# Fitting an antibody Fv to a C15orf40-like protein

A helical glutamate sits at the centre of this site on UPF0235 protein C15orf40-like protein, from Artiodactyla, with a leucine and a histidine close by. Every structure and binding verdict here comes from computation, not experiment.

Target: MLQFGDRCPVAVDPKGCVTIAIHATPGSKQNAVTDLTIEAVSVAIVAPRLEEEAELHLYLSKILELRKSGVVLDKGGRSCEKVVKLLASTTPEEILEKLKNKS

Starting Fv: VH: EVQLLESGGGLVQPGGSLRLSCAASGLTLSKYEMTWVRQAPGKGLEWVSGIKKNGGTTYYADSVKGRFTISRDNSKNTLYLQMNSLRAEDTAVYYCAKSFHVDAGYAYWGQGTLVTVSS VL: DIQMTQSPSSLSASVGDRVTITCRSSQGISDDLAWYQQKPEKAPQSLIYAAAFLLSGVPSRFSGSGSGTDFTLTISNLQPEDFATYYCQQHDSYPRTFGGGTKVEIK

Modelled complex:
């Protein structure tokens, strides 16, 4: 599935940056993309509570093959529902493909 | 809440041995690279030894190779440093430190345990 | 081994000042650099990962920059709790190595 109609966990914001709706959950074994739904990408993160944001940042940068400065936690802070903004030149389709290959 | 609690330090004569422990709570040690860092009195931080997550590959500073052994007991959620053939220059506070799951520096440090090697 | 050269070794500053600490690696380490804060007789605490990113709970007056060989830690609007020793550390390769530290003291 390349796109989710008008509701897509990977979209483009008004300024042209790709965004990802993330649902972050505790990981038991390793960091993983656990599900892709029309509302969010579920990501399991192996980290203590206070380290979850940094770990999510590091993990997403790694699996999307982007510079860490190009992966920005735009909304959500410490909540399990987060929006990640990508500053690199990319497309929602390319990002979805990378997320699928990691699920 | 993450806690790392070092123990096993004390006064020992040159040539002696000690085993340091770092007991962890609030995390599963095997999921992270674990590290010993030391600090001699009035001096800076010096990396001593590390053990990688999962497979447990170990690394040592040249100053301690062959004398120190890092290990981890997953059933006790505890990191160890076996220190043999101790020298006066090994006198330091020894900290255990935990990396992120994606290996990227130390996210959390224990409070340290003092080792004094003196006649 | 990668040598980390940190400067200055100490500095004196007043509350409200902006201070800058530099760290230079003997070879390229991309962004594999961390900053730690250590108060007297306490364990170090993590401030910055990947050269530029604050850990949760670290005040926004701290900032890091740099890539490759040259890195800086900047403290804007210095507060009483910021008087401490700061260390950089590379995690690009083994052995891991620290800078020599920078002691920030009250003027």
């Amino acid at each position: 599935m390349l796109q989710f109609g008008d509701r897509c966990p990977v979209a483009v914001d008004p300024k042209g940056c790709v965004t990802i709706a993330i649902h972050a959950t505790p990981g038991s074994k390793q960091n993983a993309v656990t599900d892709l739904t029309i509302e969010a990408v579920s990501v399991a993160i192996v980290a203590p509570r206070l380290e979850e944001e940094a770990e999510l940042h590091l993990y997403l940068s790694k699996i999307l093959e982007l510079r860490k400065s190009g992966v920005v936690l735009d909304k959500g802070g410490r909540s399990c529902e987060k929006v990640v903004k990508l500053l690199a030149s990319t497309t929602p389709e390319e990002i979805l493909e990378k997320l699928k290959n990691k699920s | 809440e993450v806690q790392l609690l070092e123990s096993g330090g004390g006064l020992v004569q040159p040539g002696g041995s000690l085993r340091l422990s770092c007991a962890a709570s609030g995390l599963t040690l095997s999921k992270y690279e674990m590290t010993w860092v030391r600090q001699a009195p009035g001096k800076g931080l010096e990396w001593v030894s590390g053990i990688k997550k999962n497979g447990g590959t170990t690394y040592y500073a040249d100053s301690v190779k062959g004398r120190f052994t890092i290990s981890r007991d997953n059933s006790k959620n505890t990191l160890y440093l076996q220190m043999n053939s101790l020298r006066a220059e090994d006198t330091a506070v020894y900290y255990c430190a935990k990396s992120f799951h994606v290996d990227a520096g130390y996210a959390y440090w224990g409070q340290g345990t003092l080792v004094t090697v003196s006649s | 081994d990668i040598q980390m050269t940190q400067s200055p070794s100490s500095l004196s500053a007043s509350v409200g000042d902006r201070v800058t600490i530099t760290c230079r690696s003997s070879q390229g380490i991309s962004d594999d650099l961390a900053w730690y804060q250590q108060k007297p007789e306490k364990a170090p605490q993590s401030l910055i990962y990947a050269a530029a990113f604050l850990l949760s709970g670290v005040p926004s007056r701290f900032s890091g920059s740099g890539s490759g060989t040259d890195f800086t830690l900047t403290i804007s609007n210095l507060q009483p709790e910021d008087f401490a020793t700061y260390y950089c550390q590379q995690h690009d390769s083994y052995p891991r190595t620290f800078g020599g530290g920078t002691k920030v003291e009250i003027k």

H: and L: mark the binder's heavy and light chains, target residues have no prefix, and numbering is sequential along each chain. Initially, CDR-H3 lies along the helix carrying E51, A54, E55 and L58, while the light chain meets H57, K68 and S69. Each mutant is made from and compared with the baseline, the best design so far.

## 1. H:K31N/H:H101V

Is predicted binding lower or higher after H:K31N/H:H101V?

Result: Higher, and this mutant becomes the baseline. In CDR-H1, H:N31 keeps the lysine's hydrogen bond to the S28 backbone and its packing on V46. In CDR-H3, H:V101 keeps V46 and the backbone bond to E55, and trades packing on target N31 for packing on E55. A compact valine may fit better, or shedding positive charge near K29 may help; the effects are not separated.

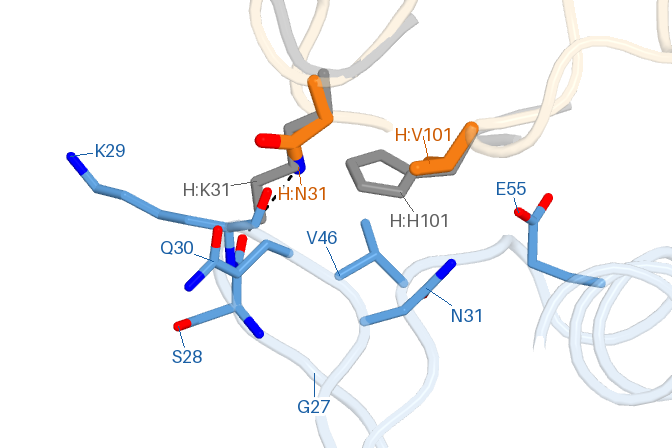
H:H101V and H:K31N near target S28, N31, V46 and E55, with old side chains gray, new ones orange and target residues blue. The close-ups each come from a single predicted structure, whose polar contacts are dashed; the text goes by what most predictions agree on, which may be fewer bonds.

## 2. H:Y32I/H:F100K/L:Y49Q

Does the H:Y32I/H:F100K/L:Y49Q mutant gain or lose predicted affinity?

Result: It loses heavily, and no reliable pose emerges. In the baseline, H:F100 and the framework residue L:Y49 both cover A54 and L58, while H:Y32 only grazes the V46–P48 loop. Polar replacements over that hydrophobic patch are plausible culprits.

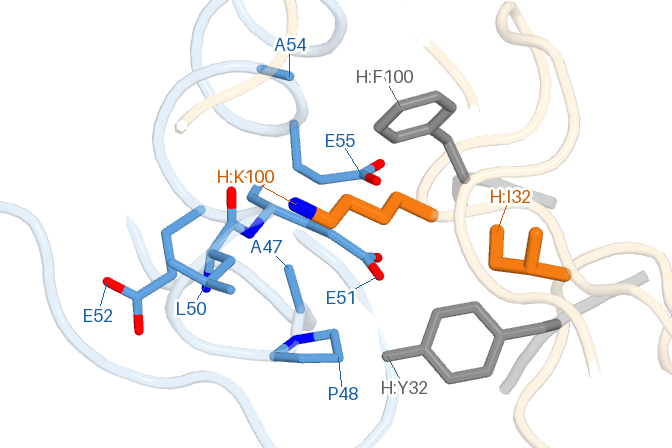
H:F100K and H:Y32I laid onto the baseline pose, near P48, E51, A54 and E55.

## 3. H:K53R/H:V102S/H:D103S

What is the predicted binding consequence of H:K53R/H:V102S/H:D103S?

Result: Enhanced binding, making this the new baseline. In CDR-H2, H:R53 bonds to the K29 backbone, where lysine had no steady contact. H:S102 gives up packing on Y59 and K62 but adds hydrogen bonds to target N31 and E55. H:S103 packs on L58, which the aspartate did not, and losing an acid near E55 may also help. No replacement can claim the gain alone.

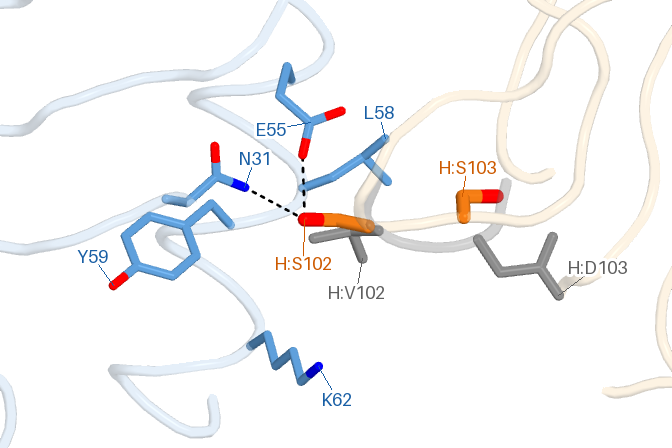
H:V102S and H:D103S beside target N31, E55, L58, Y59 and K62.

## 4. H:L29I/H:A107S

Is modelled binding lower or higher after H:L29I/H:A107S?

Result: Neither; essentially the same, so the baseline stays. H:S107, in CDR-H3, keeps the alanine's packing on E51 and adds a hydrogen bond, which may merely replace one to water. Neither side chain at H:29 holds the target.

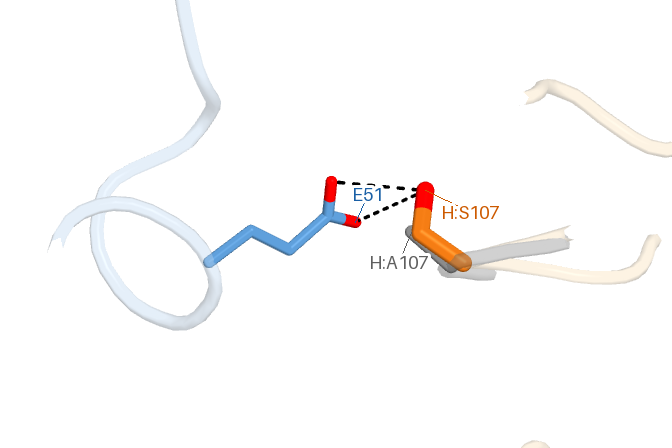
H:A107S beside E51.

## 5. H:S103T/L:D31E/L:Y49F

Does H:S103T/L:D31E/L:Y49F gain or lose predicted affinity?

Result: It loses a great deal. L:F49 still covers A54 and L58 but loses both the packing and the hydrogen bond to H57. In CDR-L1, L:E31 bonds to S69 and the K68 backbone, while the K68 salt bridge passes to L:D32. H:T103 keeps L58. The missing tyrosine hydroxyl is a likely cost, though it is not isolated.

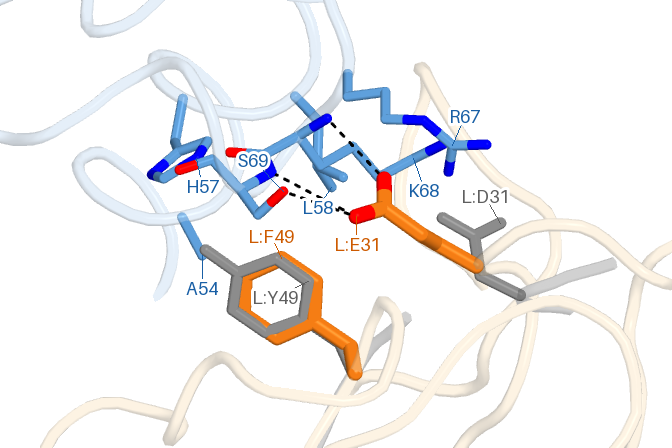
L:D31E and L:Y49F near A54, H57, L58, K68 and S69.

## 6. H:G105S/L:Y94R

What does H:G105S/L:Y94R do to computed binding?

Result: Binding is essentially unaltered, and the baseline stands. These CDR-H3 and CDR-L3 positions make no steady target contact before or after, which probably explains their tolerance.

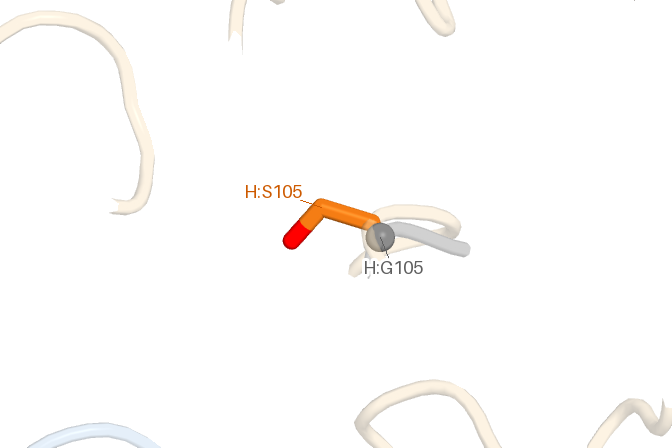
H:G105S, with no target residue near enough to draw.

## 7. H:S102R/L:S56Y

Is predicted binding lower or higher after H:S102R/L:S56Y?

Result: Lower. H:R102 keeps the backbone bond to E55 and packs on L58, Y59 and K62, but lacks the serine's side-chain bonds. Its charge near K62 may be unwelcome. In CDR-L2, L:Y56 packs on L50 and R78 where serine only brushed L50, so added contact does not ensure a better prediction.

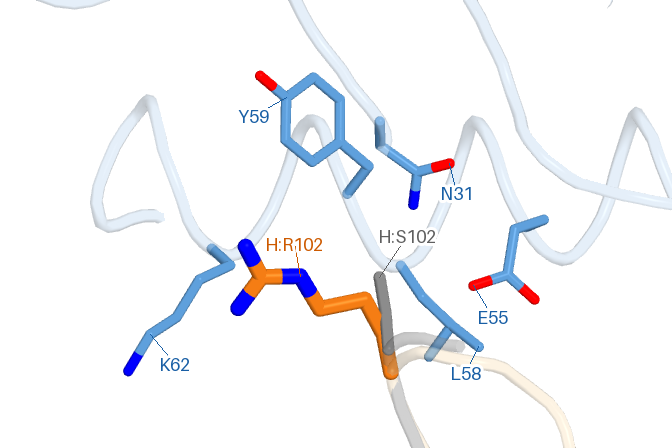
H:S102R among target N31, E55, L58, Y59 and K62.

## 8. H:G55S/H:G105S/H:A107S

Does H:G55S/H:G105S/H:A107S gain or lose modelled affinity?

Result: Neither; it is about unchanged, and the baseline is kept. The serines at H:55, in CDR-H2, and H:105 stay clear of the target, like the glycines. H:S107 again bonds to E51 without evident benefit.

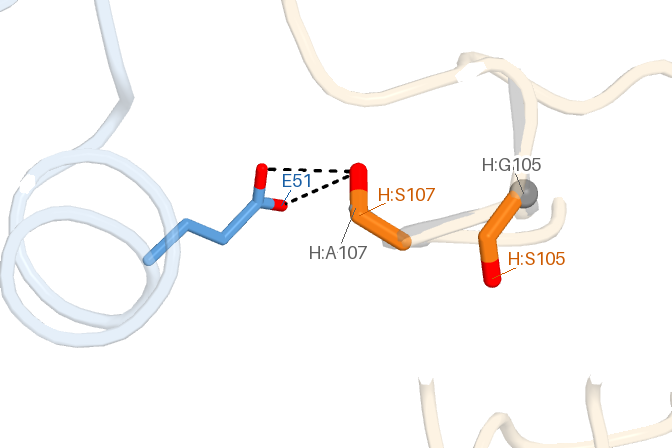
H:A107S and H:G105S, with target E51.

## 9. L:Y49M/L:F53K/L:S56F

What is the predicted effect of L:Y49M/L:F53K/L:S56F?

Result: Reduced binding. L:M49 holds none of the tyrosine's contacts. In CDR-L2, L:K53 forms a salt bridge with E53 and packs on A54 and H57, but leaves K68 and S69. L:F56 reaches L50 and R78. The new contacts apparently cannot repay the loss of the rings around H57.

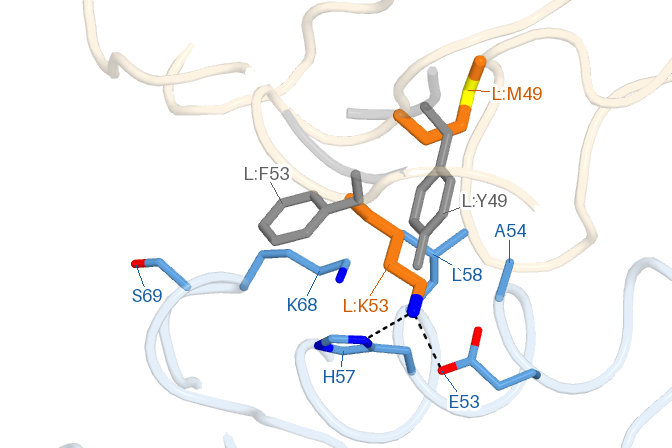
L:F53K and L:Y49M near E53, A54, H57, L58 and K68.

## 10. H:K98W/H:V101F/H:Y108D

Is computed binding lower or higher after H:K98W/H:V101F/H:Y108D?

Result: Far lower, with no dependable pose. Tryptophan cannot form the salt bridge from H:K98 to E51, and aspartate puts a like charge where H:Y108 grazed that glutamate. Phenylalanine may also crowd the space by V46. Any of these CDR-H3 changes could be responsible.

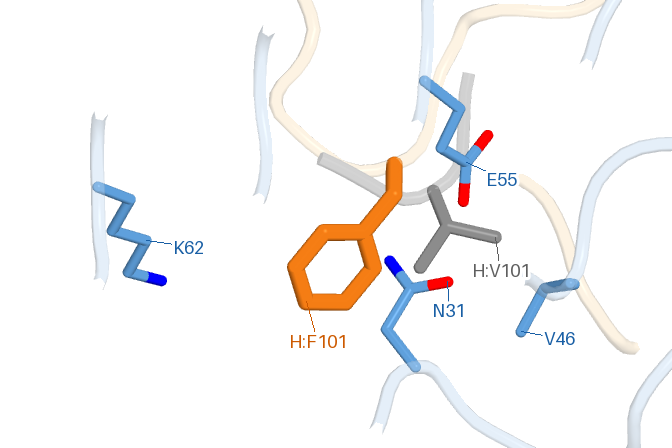
H:V101F near target N31, V46, E55 and K62.

## 11. H:S102V/L:D92N

Does H:S102V/L:D92N gain or lose predicted affinity?

Result: Neither; it is about level, so the baseline remains. Valine keeps the backbone bond to E55 and swaps the serine's side-chain bonds for packing on Y59 and K62. L:92, in CDR-L3, has no steady contact either way. This suggests that the gain in mutant 3 owes more to H:K53R or H:D103S than to H:V102S.

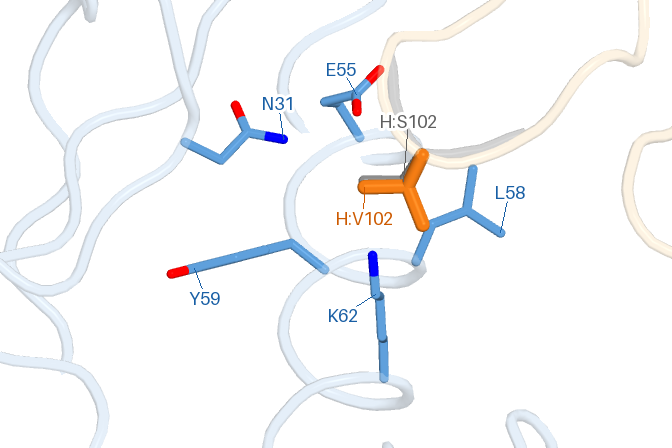
H:S102V beside target N31, E55, L58, Y59 and K62.

## 12. H:F100L/H:V101T

What follows for modelled binding from H:F100L/H:V101T?

Result: Greatly reduced binding. H:L100 packs on E51 and A54 but no longer reaches L58. H:T101 loses V46, and both it and H:S102 lose their backbone bonds to E55. Smaller or more polar side chains here seem to unseat the loop.

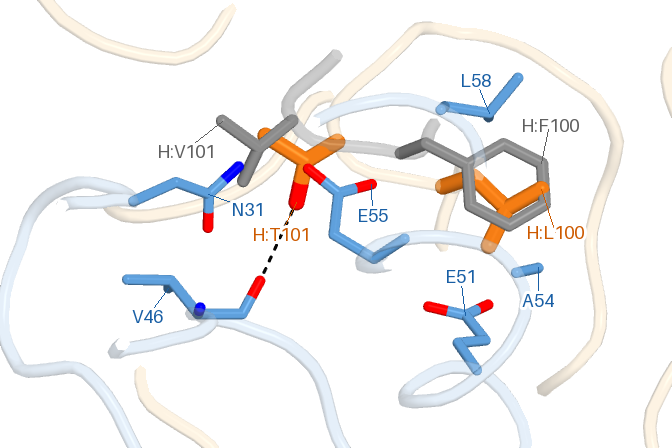
H:F100L and H:V101T near V46, E51, A54, E55 and L58.

## 13. H:F100W/L:F53W

Is predicted binding lower or higher after H:F100W/L:F53W?

Result: Lower. Both tryptophans keep the phenylalanines' contacts, and H:W100 picks up E51 as H:A107 loses it. The contacts do not explain the drop, though the larger rings may fit less comfortably.

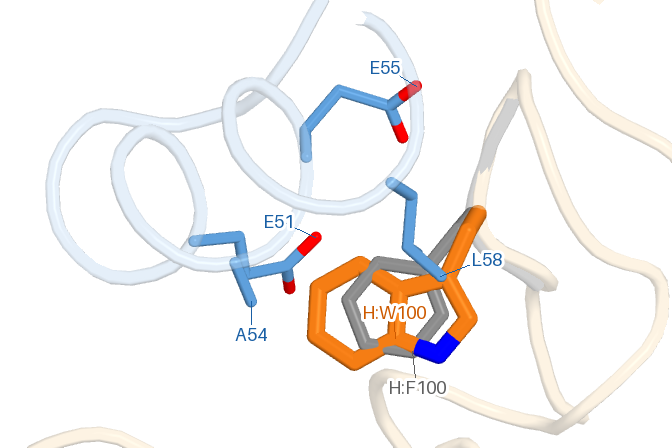
H:F100W against E51, A54, E55 and L58.

## 14. H:R53Y/L:Y49I

Does H:R53Y/L:Y49I gain or lose computed affinity?

Result: It loses sharply. H:Y53 drops the bond to the K29 backbone, and H:N31 lets go of S28. L:I49 retains L58 but not A54 or H57. The hold appears to loosen on both sides of the site.

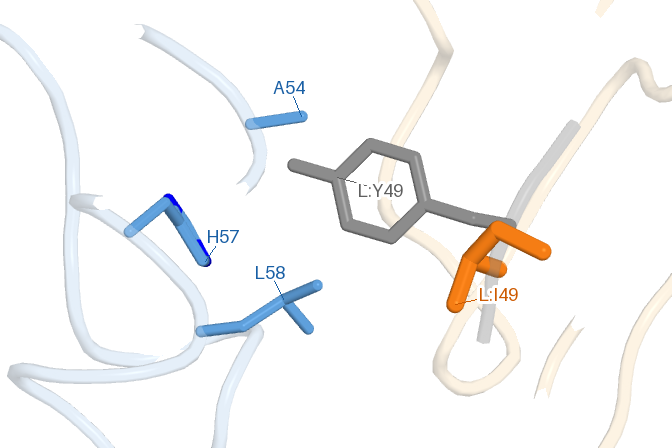
L:Y49I beside A54, H57 and L58.

## 15. H:Y32R/L:Y49N/L:A50V

What is the predicted consequence of H:Y32R/L:Y49N/L:A50V?

Result: Much weaker binding, and no trustworthy pose. Asparagine is probably too short to span A54, H57 and L58 as L:Y49 does. Valine adds bulk where L:A50 meets K68, and arginine brings charge beside the nonpolar V46–P48 loop. Their shares are unknown.

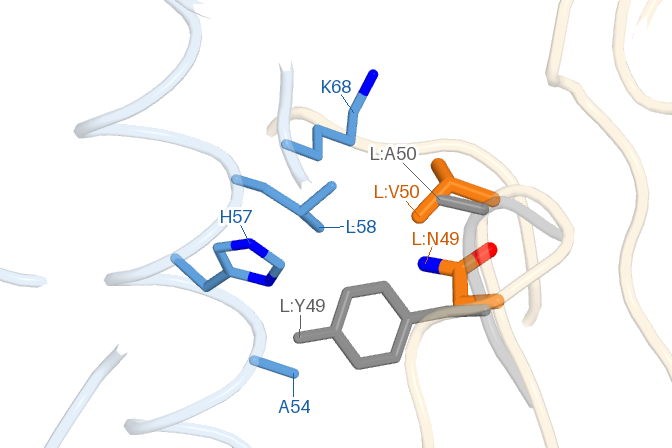
L:Y49N and L:A50V laid onto the baseline pose, near A54, H57, L58 and K68.

## 16. H:S102Y/L:D31E

Is modelled binding lower or higher after H:S102Y/L:D31E?

Result: Lower. H:Y102 packs on target N31, Y59 and K62 but loses L58 and its hydrogen bonds, including the backbone bond to E55. The heavy chain's bonds to S28 and K29 also go, suggesting that the ring displaces it. L:E31 shifts its salt bridge to R67 and bonds to S69, leaving L:D32 to pair with K68.

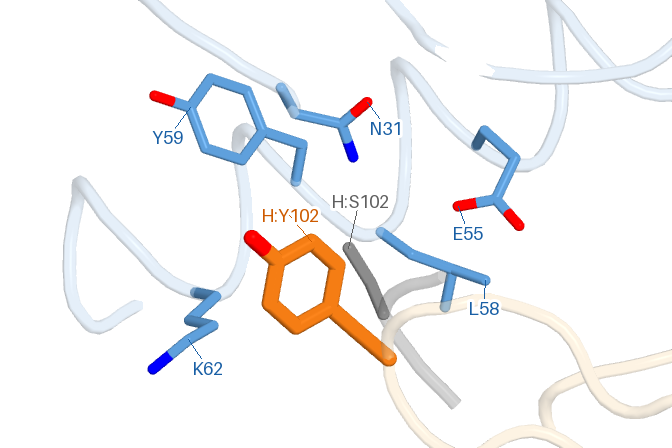
H:S102Y among target N31, E55, L58, Y59 and K62.

## 17. H:N31Y/H:S103E/L:Y49W

Does H:N31Y/H:S103E/L:Y49W gain or lose predicted affinity?

Result: It loses by a wide margin. H:Y31 packs on S28, K29 and V46 without the bond to the S28 backbone. H:E103 leaves L58 and restores an acid near E55. L:W49 keeps the tyrosine's packing but not its bond to H57. Bulk seems a poor substitute for these hydrogen bonds.

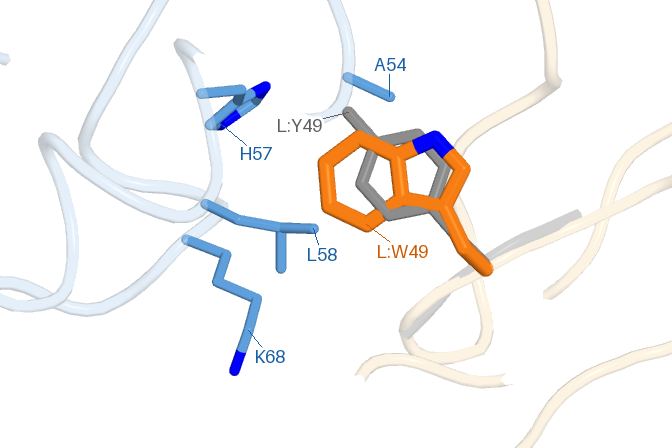
L:Y49W near A54, H57, L58 and K68.

## What this target wants

The best design is mutant 3, which carries H:K31N/H:K53R/H:H101V/H:V102S/H:D103S. It has a confidently modelled interface and is predicted to bind better than the starting Fv.

Final Fv: VH: EVQLLESGGGLVQPGGSLRLSCAASGLTLSNYEMTWVRQAPGKGLEWVSGIKRNGGTTYYADSVKGRFTISRDNSKNTLYLQMNSLRAEDTAVYYCAKSFVSSAGYAYWGQGTLVTVSS VL: DIQMTQSPSSLSASVGDRVTITCRSSQGISDDLAWYQQKPEKAPQSLIYAAAFLLSGVPSRFSGSGSGTDFTLTISNLQPEDFATYYCQQHDSYPRTFGGGTKVEIK

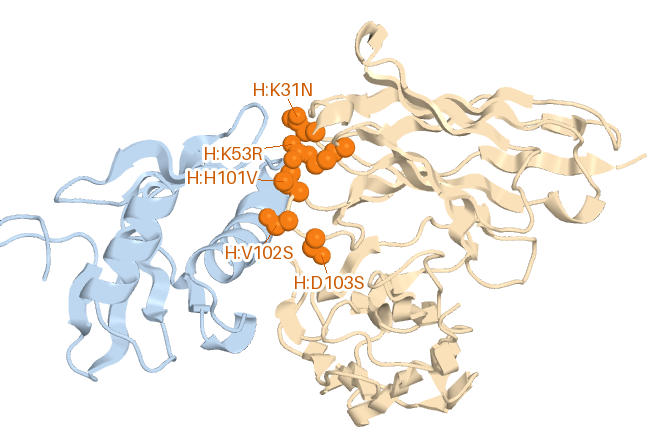
The final complex, with the target pale blue, the binder pale orange and side chains that differ from the start as orange spheres.

The predictions favor aromatic cover over A54 and L58 from H:F100 and L:Y49, whose hydroxyl also bonds to H57. Every mutant that replaces either fares worse, though always alongside other replacements. They also favor a compact CDR-H3 whose backbone bonds to E55: valine at H:101, serine or valine at H:102, and a small neutral residue at H:103.

Around that core, the favored design pairs H:K98 with E51 and L:D31 with K68, rests L:F53 on H57, K68 and S69, and uses H:N31 and H:R53 to bond to the S28–K29 backbone. The computed results argue against bulky residues at H:101 and H:102, acids near E51 and E55, and trading these anchors for extra packing at the rim.